# An antibody Fv against a clostridial plasmid stabilization protein

The most distinctive residue of the site is a helical tyrosine that both antibody chains contact in the starting model. It belongs to the target, a plasmid stabilization protein from an unclassified Clostridium, whose sequence here may represent a single domain. All structures and binding changes are computed predictions, with no measurement to confirm them.

Target sequence: MAKNKYTIKYTETFVNQFNNILKYFIYKLQNKIAAENLYEEVIKEIEKRSEYPESFEKYNSKKKRKNTYYRIYVKNYTIFYTIKDNAMEVRRILSSRRNFDKLI

Starting Fv: VH: QVQLKQSGPGLVQPSQSLSITCTVSGFSLTSYDVHWVRQSPGKGLEWLGVIDSDDLTLYNTPFTSRLSINKDNSKSQVFFKMNSLQSNDTAIYYCARQGLLPPGGLDYWGQGTLVTVSA VL: DILLTQSPVILSVSPGERVSFSCRASQSVGKRLHWYQQRTNGSPRLLIKYATELADGIPSRFSGSGSGTDFTLSINSVESEDIADYYCQQASLTLVTFGAGTKLELK

Numbering is sequential along each chain. Antibody residues carry the prefix VH or VL, and unprefixed residues belong to the target. The tyrosine, Y39, lies between two acids, E36 and E40, which face VL. CDR-H2 meets K23 and Y27, CDR-H3 runs across Y10, F18, N19 and Y39, and CDR-L3 rests on L22, I26 and their neighbours. Each mutant is compared with the parent sequence, meaning the best design up to that point.

## CDR-H2 and CDR-H1

VH L58V is expected to reduce affinity sharply. The leucine packs against Y27, whereas the mutant cannot be placed reliably on the target. Valine is shorter and branches next to the backbone, so it may fail to reach the ring.

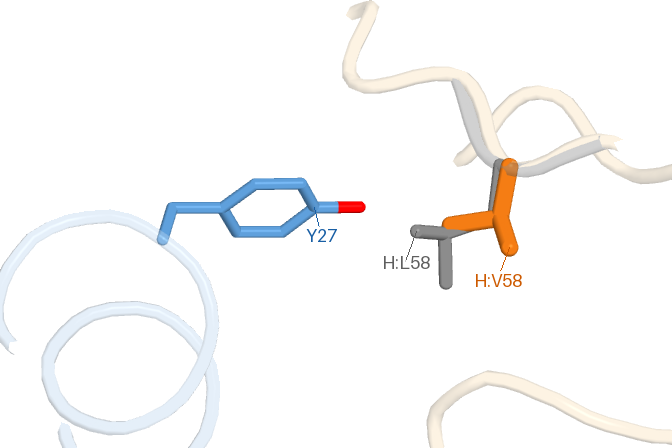
VH L58V near Y27, laid onto the parent's pose, with the old side chain gray, the new one orange and target residues blue. Here and below, any dashes link polar atoms that lie close in one sampled model; the discussion ignores those that don't recur across predictions.

VH L58T also brings a large predicted loss, again without a dependable binding mode. Threonine is shaped like valine but is polar, which suggests that the short, branched shape is the shared problem.

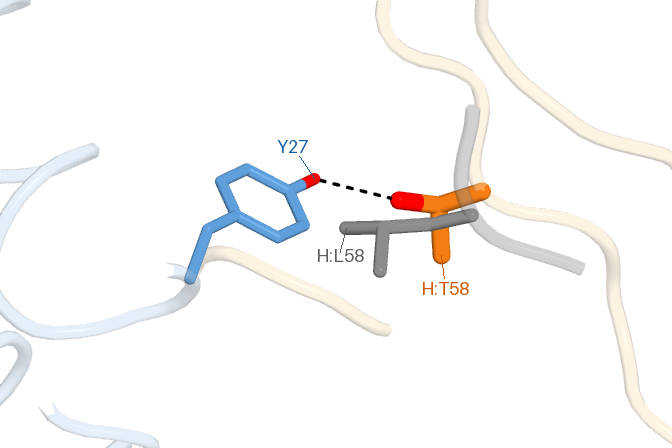
VH L58T beside Y27.

VH D54E leaves predicted affinity about the same. The aspartate forms a salt bridge with K23, while the longer glutamate only grazes N20. This ion pair therefore appears dispensable, and the aspartate stays.

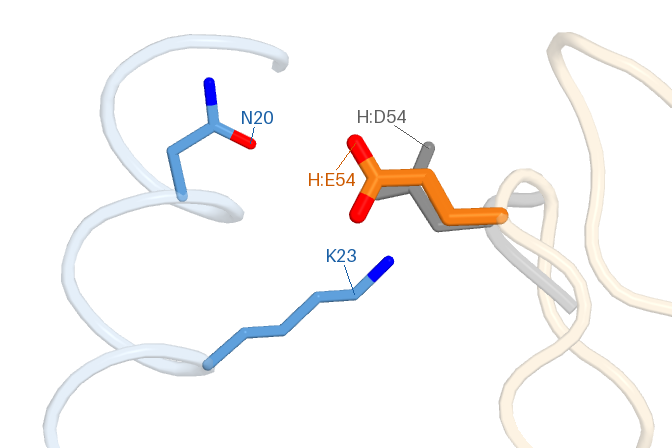
VH D54E with N20 and K23.

For VH S31T, the prediction is a loss. This CDR-H1 serine makes only glancing contact with E12, yet adding a methyl group leaves the complex poorly defined. So small a contact does not explain the result.

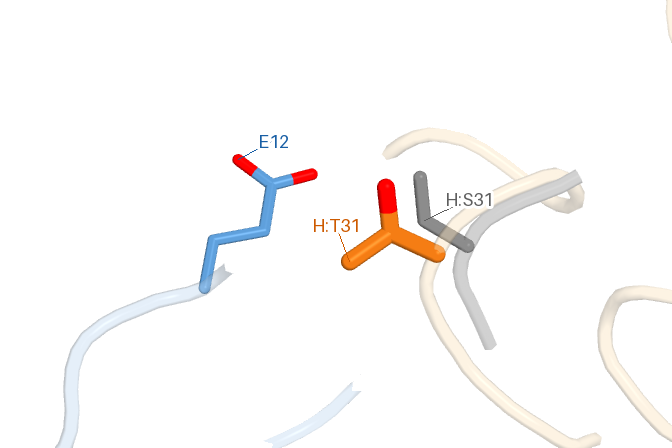
VH S31T near E12.

## The central loops and the K23–Y27 patch

VH P102G + VL G30I + VL L93I is expected to reduce affinity. In the parent, VH P102 packs on N19 and makes a backbone hydrogen bond to Y39, and VL G30 in CDR-L1 just brushes E40. VL L93 lies against L22, I26, A35, E36 and Y39, with its backbone bonded to E36. The mutant has no trustworthy modelled position. Glycine may loosen CDR-H3 and either isoleucine may fit badly, but the three effects cannot be separated.

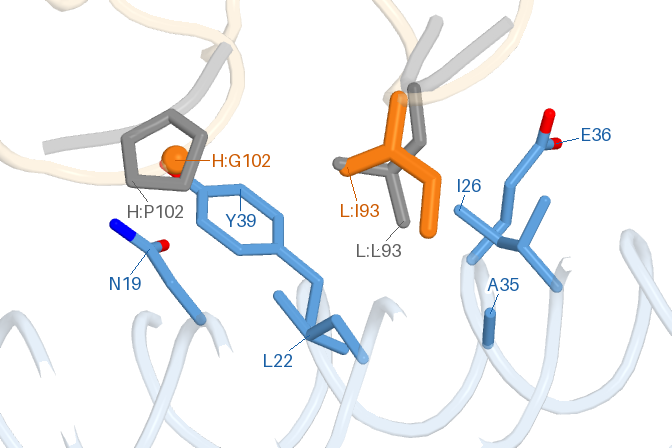
VL L93I and VH P102G with N19, L22, I26, A35, E36 and Y39.

VH D52N yields a predicted gain and enters the parent sequence. Asparagine keeps the packing on K23 but gives up the salt bridge. Elsewhere, VH L100 gains a backbone hydrogen bond to N19, and VL R32 stops packing on E40 while retaining their salt bridge. With VH D54 already paired to K23, a second acid may add little, and the benefit may come from a small shift in how the loops sit.

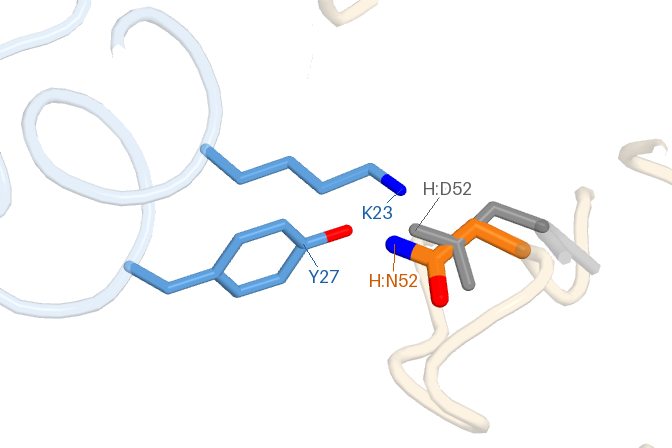
VH D52N with K23 and Y27.

VH L56Y makes no appreciable difference to predicted affinity and is set aside. Tyrosine packs on Y27 as leucine does and adds a hydrogen bond to K28. A bond to a flexible lysine may be worth little, since water can satisfy both partners.

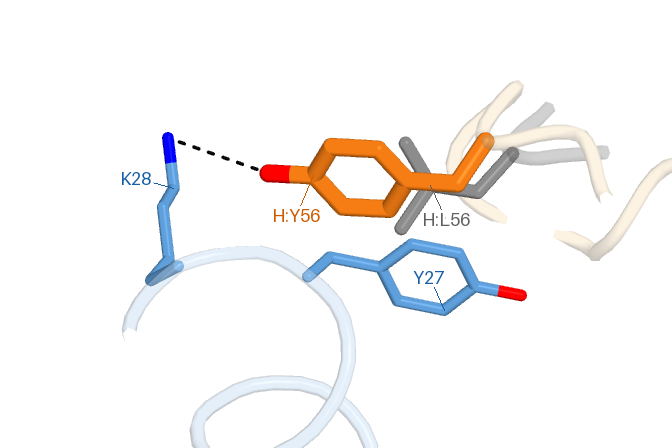
VH L56Y with Y27 and K28.

## The VL side of the site

A large predicted loss follows VL R32L. The CDR-L1 arginine forms salt bridges with both E36 and E40 and packs on Y39, and leucine keeps only the packing. The backbone bonds from VH L100 to N19 and from VL L93 to E36 also disappear. VL K31 comes close to the like-charged K5, and a new hydrogen bond from VL T94 to E36 does not appear to compensate. The acidic patch probably needs a positive partner.

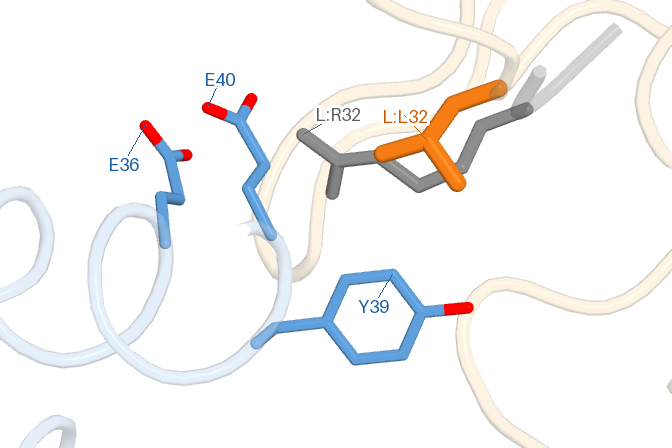
VL R32L with E36, Y39 and E40.

VL Y50D is expected to reduce affinity. The CDR-L2 tyrosine touches Y39 only lightly, and aspartate makes no lasting contact with the target. The contacts explain little here, although an added negative charge may be unwelcome near this acidic helix.

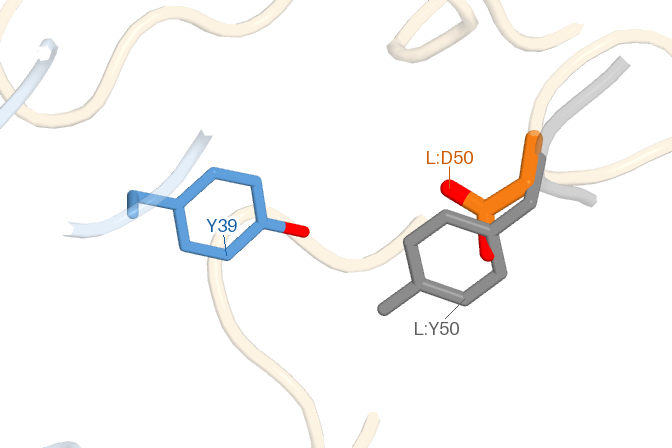
VL Y50D near Y39.

With VL T94I, predicted affinity falls steeply. Threonine packs on I26 and K32, whereas isoleucine keeps only K32, and VL R32 loses its salt bridge to E36. These changes seem modest for so large an effect. The bulkier side chain may disturb the seating of CDR-L3.

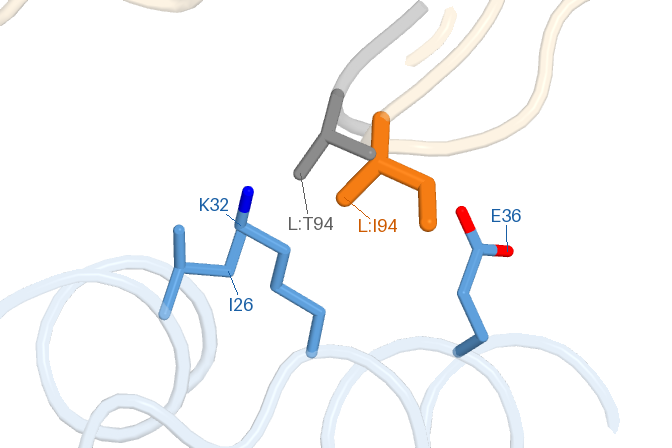
VL T94I with I26, K32 and E36.

## CDR-H3 and the neighbouring loops

VH L100R is expected to enhance affinity and is carried forward. Leucine contributes only a backbone hydrogen bond to N19. Arginine preserves it and adds a salt bridge with E12, packing on V15 and a hydrogen bond to N16. The gain plausibly arises because one long side chain can cover a nonpolar patch with its stem and reach polar partners with its tip.

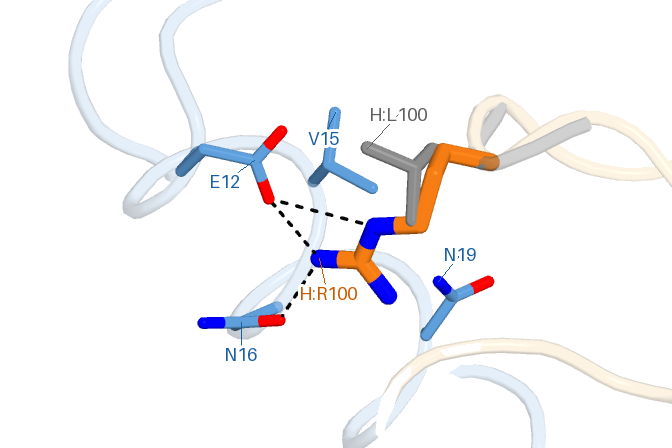
VH L100R with E12, V15, N16 and N19.

Repeated in this new parent sequence, VH L56Y is again predicted to be neutral and is not retained. The packing on Y27 persists and the hydrogen bond to K28 reappears, still without evident benefit.

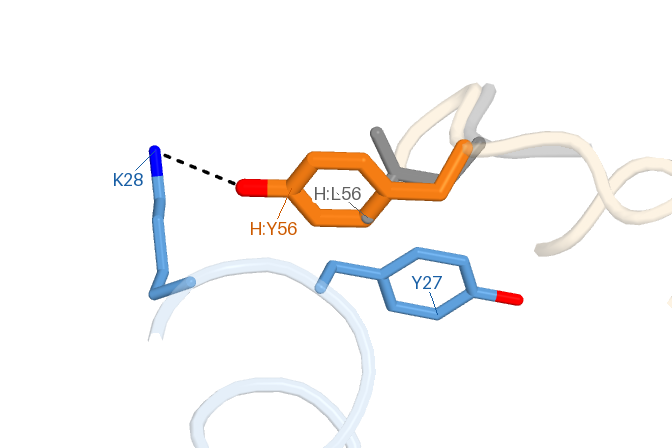
VH L56Y with Y27 and K28, in the VH R100 background.

VL L93M produces a large predicted loss. Leucine contacts five target residues around L22, I26 and Y39, but the methionine mutant settles into no reliable arrangement. Both side chains are hydrophobic, so shape probably matters. This agrees with the predicted loss for the triple mutant containing VL L93I, although that mutant does not isolate the position.

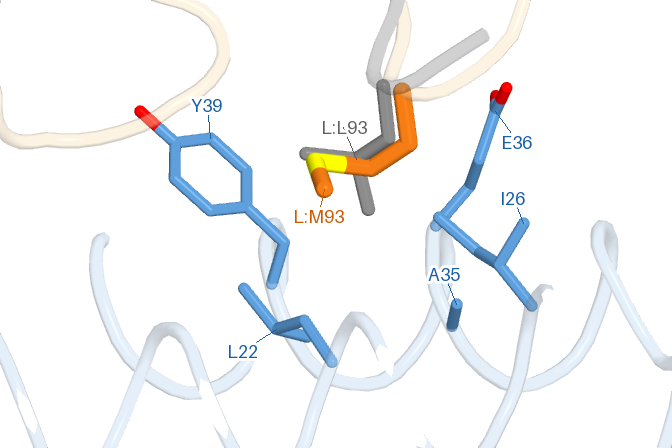
VL L93M with L22, I26, A35, E36 and Y39.

Predicted affinity is essentially unchanged by VH P102F. In the current parent, proline packs on F18, N19 and L22 and makes a backbone bond to Y39. Phenylalanine packs on N19, L22 and I26 and bonds through its backbone to N19 instead. VH D33 gains a salt bridge with K23, while VH S53 and VH D54 lose their bonds to that lysine and VL S92 loses its bond to E36. The exchanges appear to cancel, and proline remains.

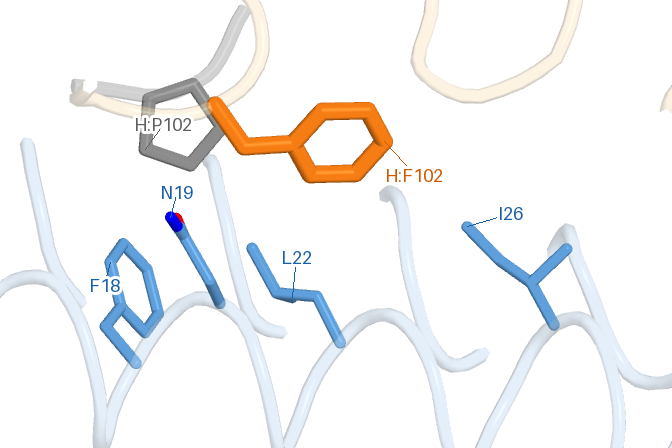
VH P102F with F18, N19, L22 and I26.

VH L56Y + VH L58Q + VH P103V gives a predicted gain and becomes the parent sequence. VH Y56 and VH Q58 both pack on Y27, and VH V103 packs on Y39, as the residues they replace do. VH L101 gains packing on V15, and VH P102 trades its backbone bond to Y39 for packing. VL R32 loses its salt bridge to E36, and VL L93 no longer packs on Y39.

No single substitution can be credited. VH L56Y alone is predicted to be neutral, and the other two are not tested separately. The result does suggest that VH position 58 accepts a polar residue with enough reach, since glutamine is longer than valine or threonine and lacks their branch beside the backbone.

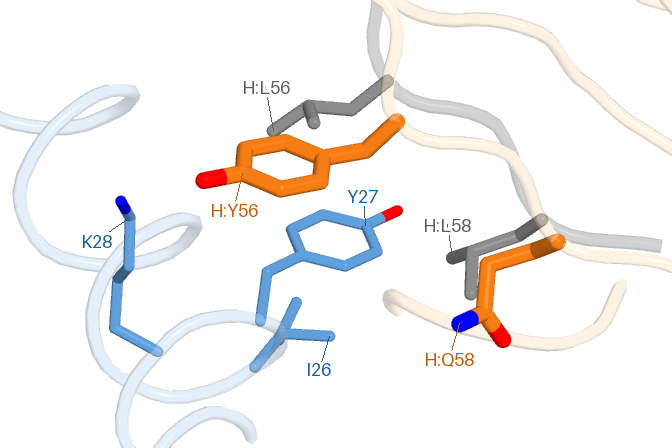
VH L58Q and VH L56Y with I26, Y27 and K28.

The reversion VH N52D is expected to leave affinity much as it is, so asparagine stays. The salt bridge with K23 returns and VH Q58 gains a hydrogen bond to Y27, but VH L101 loses its packing on V15. The earlier advantage of asparagine thus seems to depend on the surrounding sequence. In neither background is the extra salt bridge a predicted benefit.

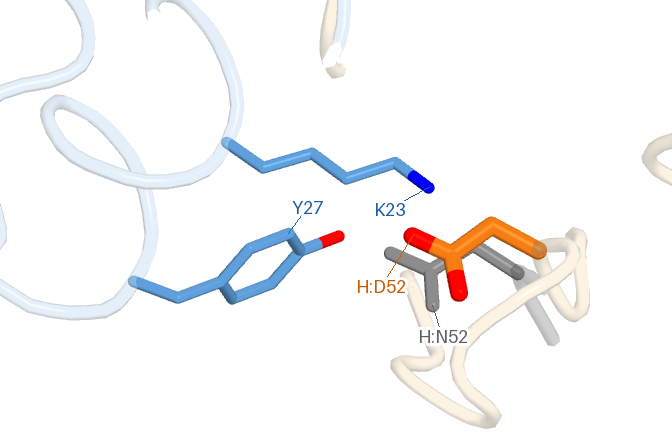
VH N52D with K23 and Y27.

VL V96M shows no clear predicted change and is not adopted. Neither residue at this CDR-L3 position makes sustained contact with the target. VL T94 regains packing on I26 and VH L101 loses it on V15, small indirect shifts that may offset each other.

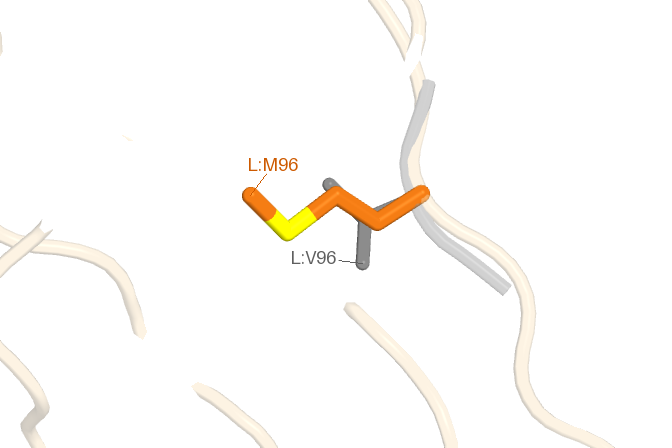
VL V96M, with no target residue close enough to be drawn.

## The assembled interface

The best design overall carries VH D52N + VH L56Y + VH L58Q + VH L100R + VH P103V, with VL unchanged. It is expected to have much higher affinity than the starting Fv, although confidence in its modelled interface is only moderate.

Final Fv: VH: QVQLKQSGPGLVQPSQSLSITCTVSGFSLTSYDVHWVRQSPGKGLEWLGVINSDDYTQYNTPFTSRLSINKDNSKSQVFFKMNSLQSNDTAIYYCARQGRLPVGGLDYWGQGTLVTVSA VL: DILLTQSPVILSVSPGERVSFSCRASQSVGKRLHWYQQRTNGSPRLLIKYATELADGIPSRFSGSGSGTDFTLSINSVESEDIADYYCQQASLTLVTFGAGTKLELK

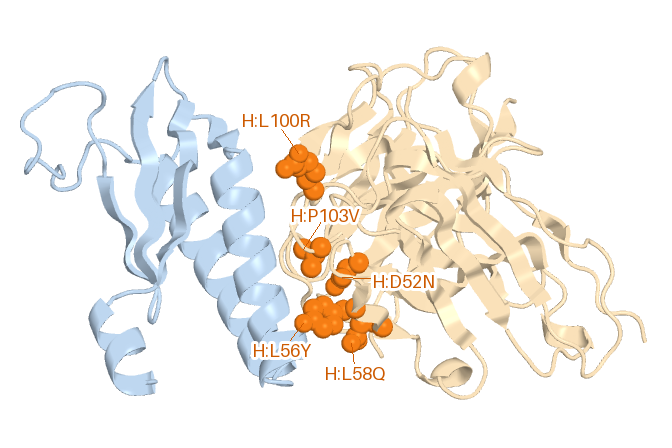
The final complex, with the target pale blue, the Fv pale orange and side chains that differ from the start shown as orange spheres.

## What the target wants from a binder

The predictions favor a nonpolar centre flanked by positive charges. VL L93 fits against L22, I26 and A35, with the small VL T94 beside it, while VH L101, VH P102 and VH V103 cover Y10, V15, F18, L22 and Y39. Arginine is favored on either side, at VH position 100 for E12 and V15, and at VL position 32 for Y39 and the neighbouring acids.

At Y27, the models prefer side chains long enough to pack on the ring, with leucine or tyrosine at VH position 56 and leucine or, in combination, glutamine at VH position 58. K23 is adequately served by VH N52, VH S53 and VH D54, and a second acid offers no predicted advantage.

The predictions argue against valine or threonine at VH position 58, methionine at VL position 93, isoleucine at VL position 94 and a leucine in place of VL R32. Even at the margins of the site, VH S31T and VL Y50D are expected to reduce affinity, so a light contact is no assurance that a position can change freely.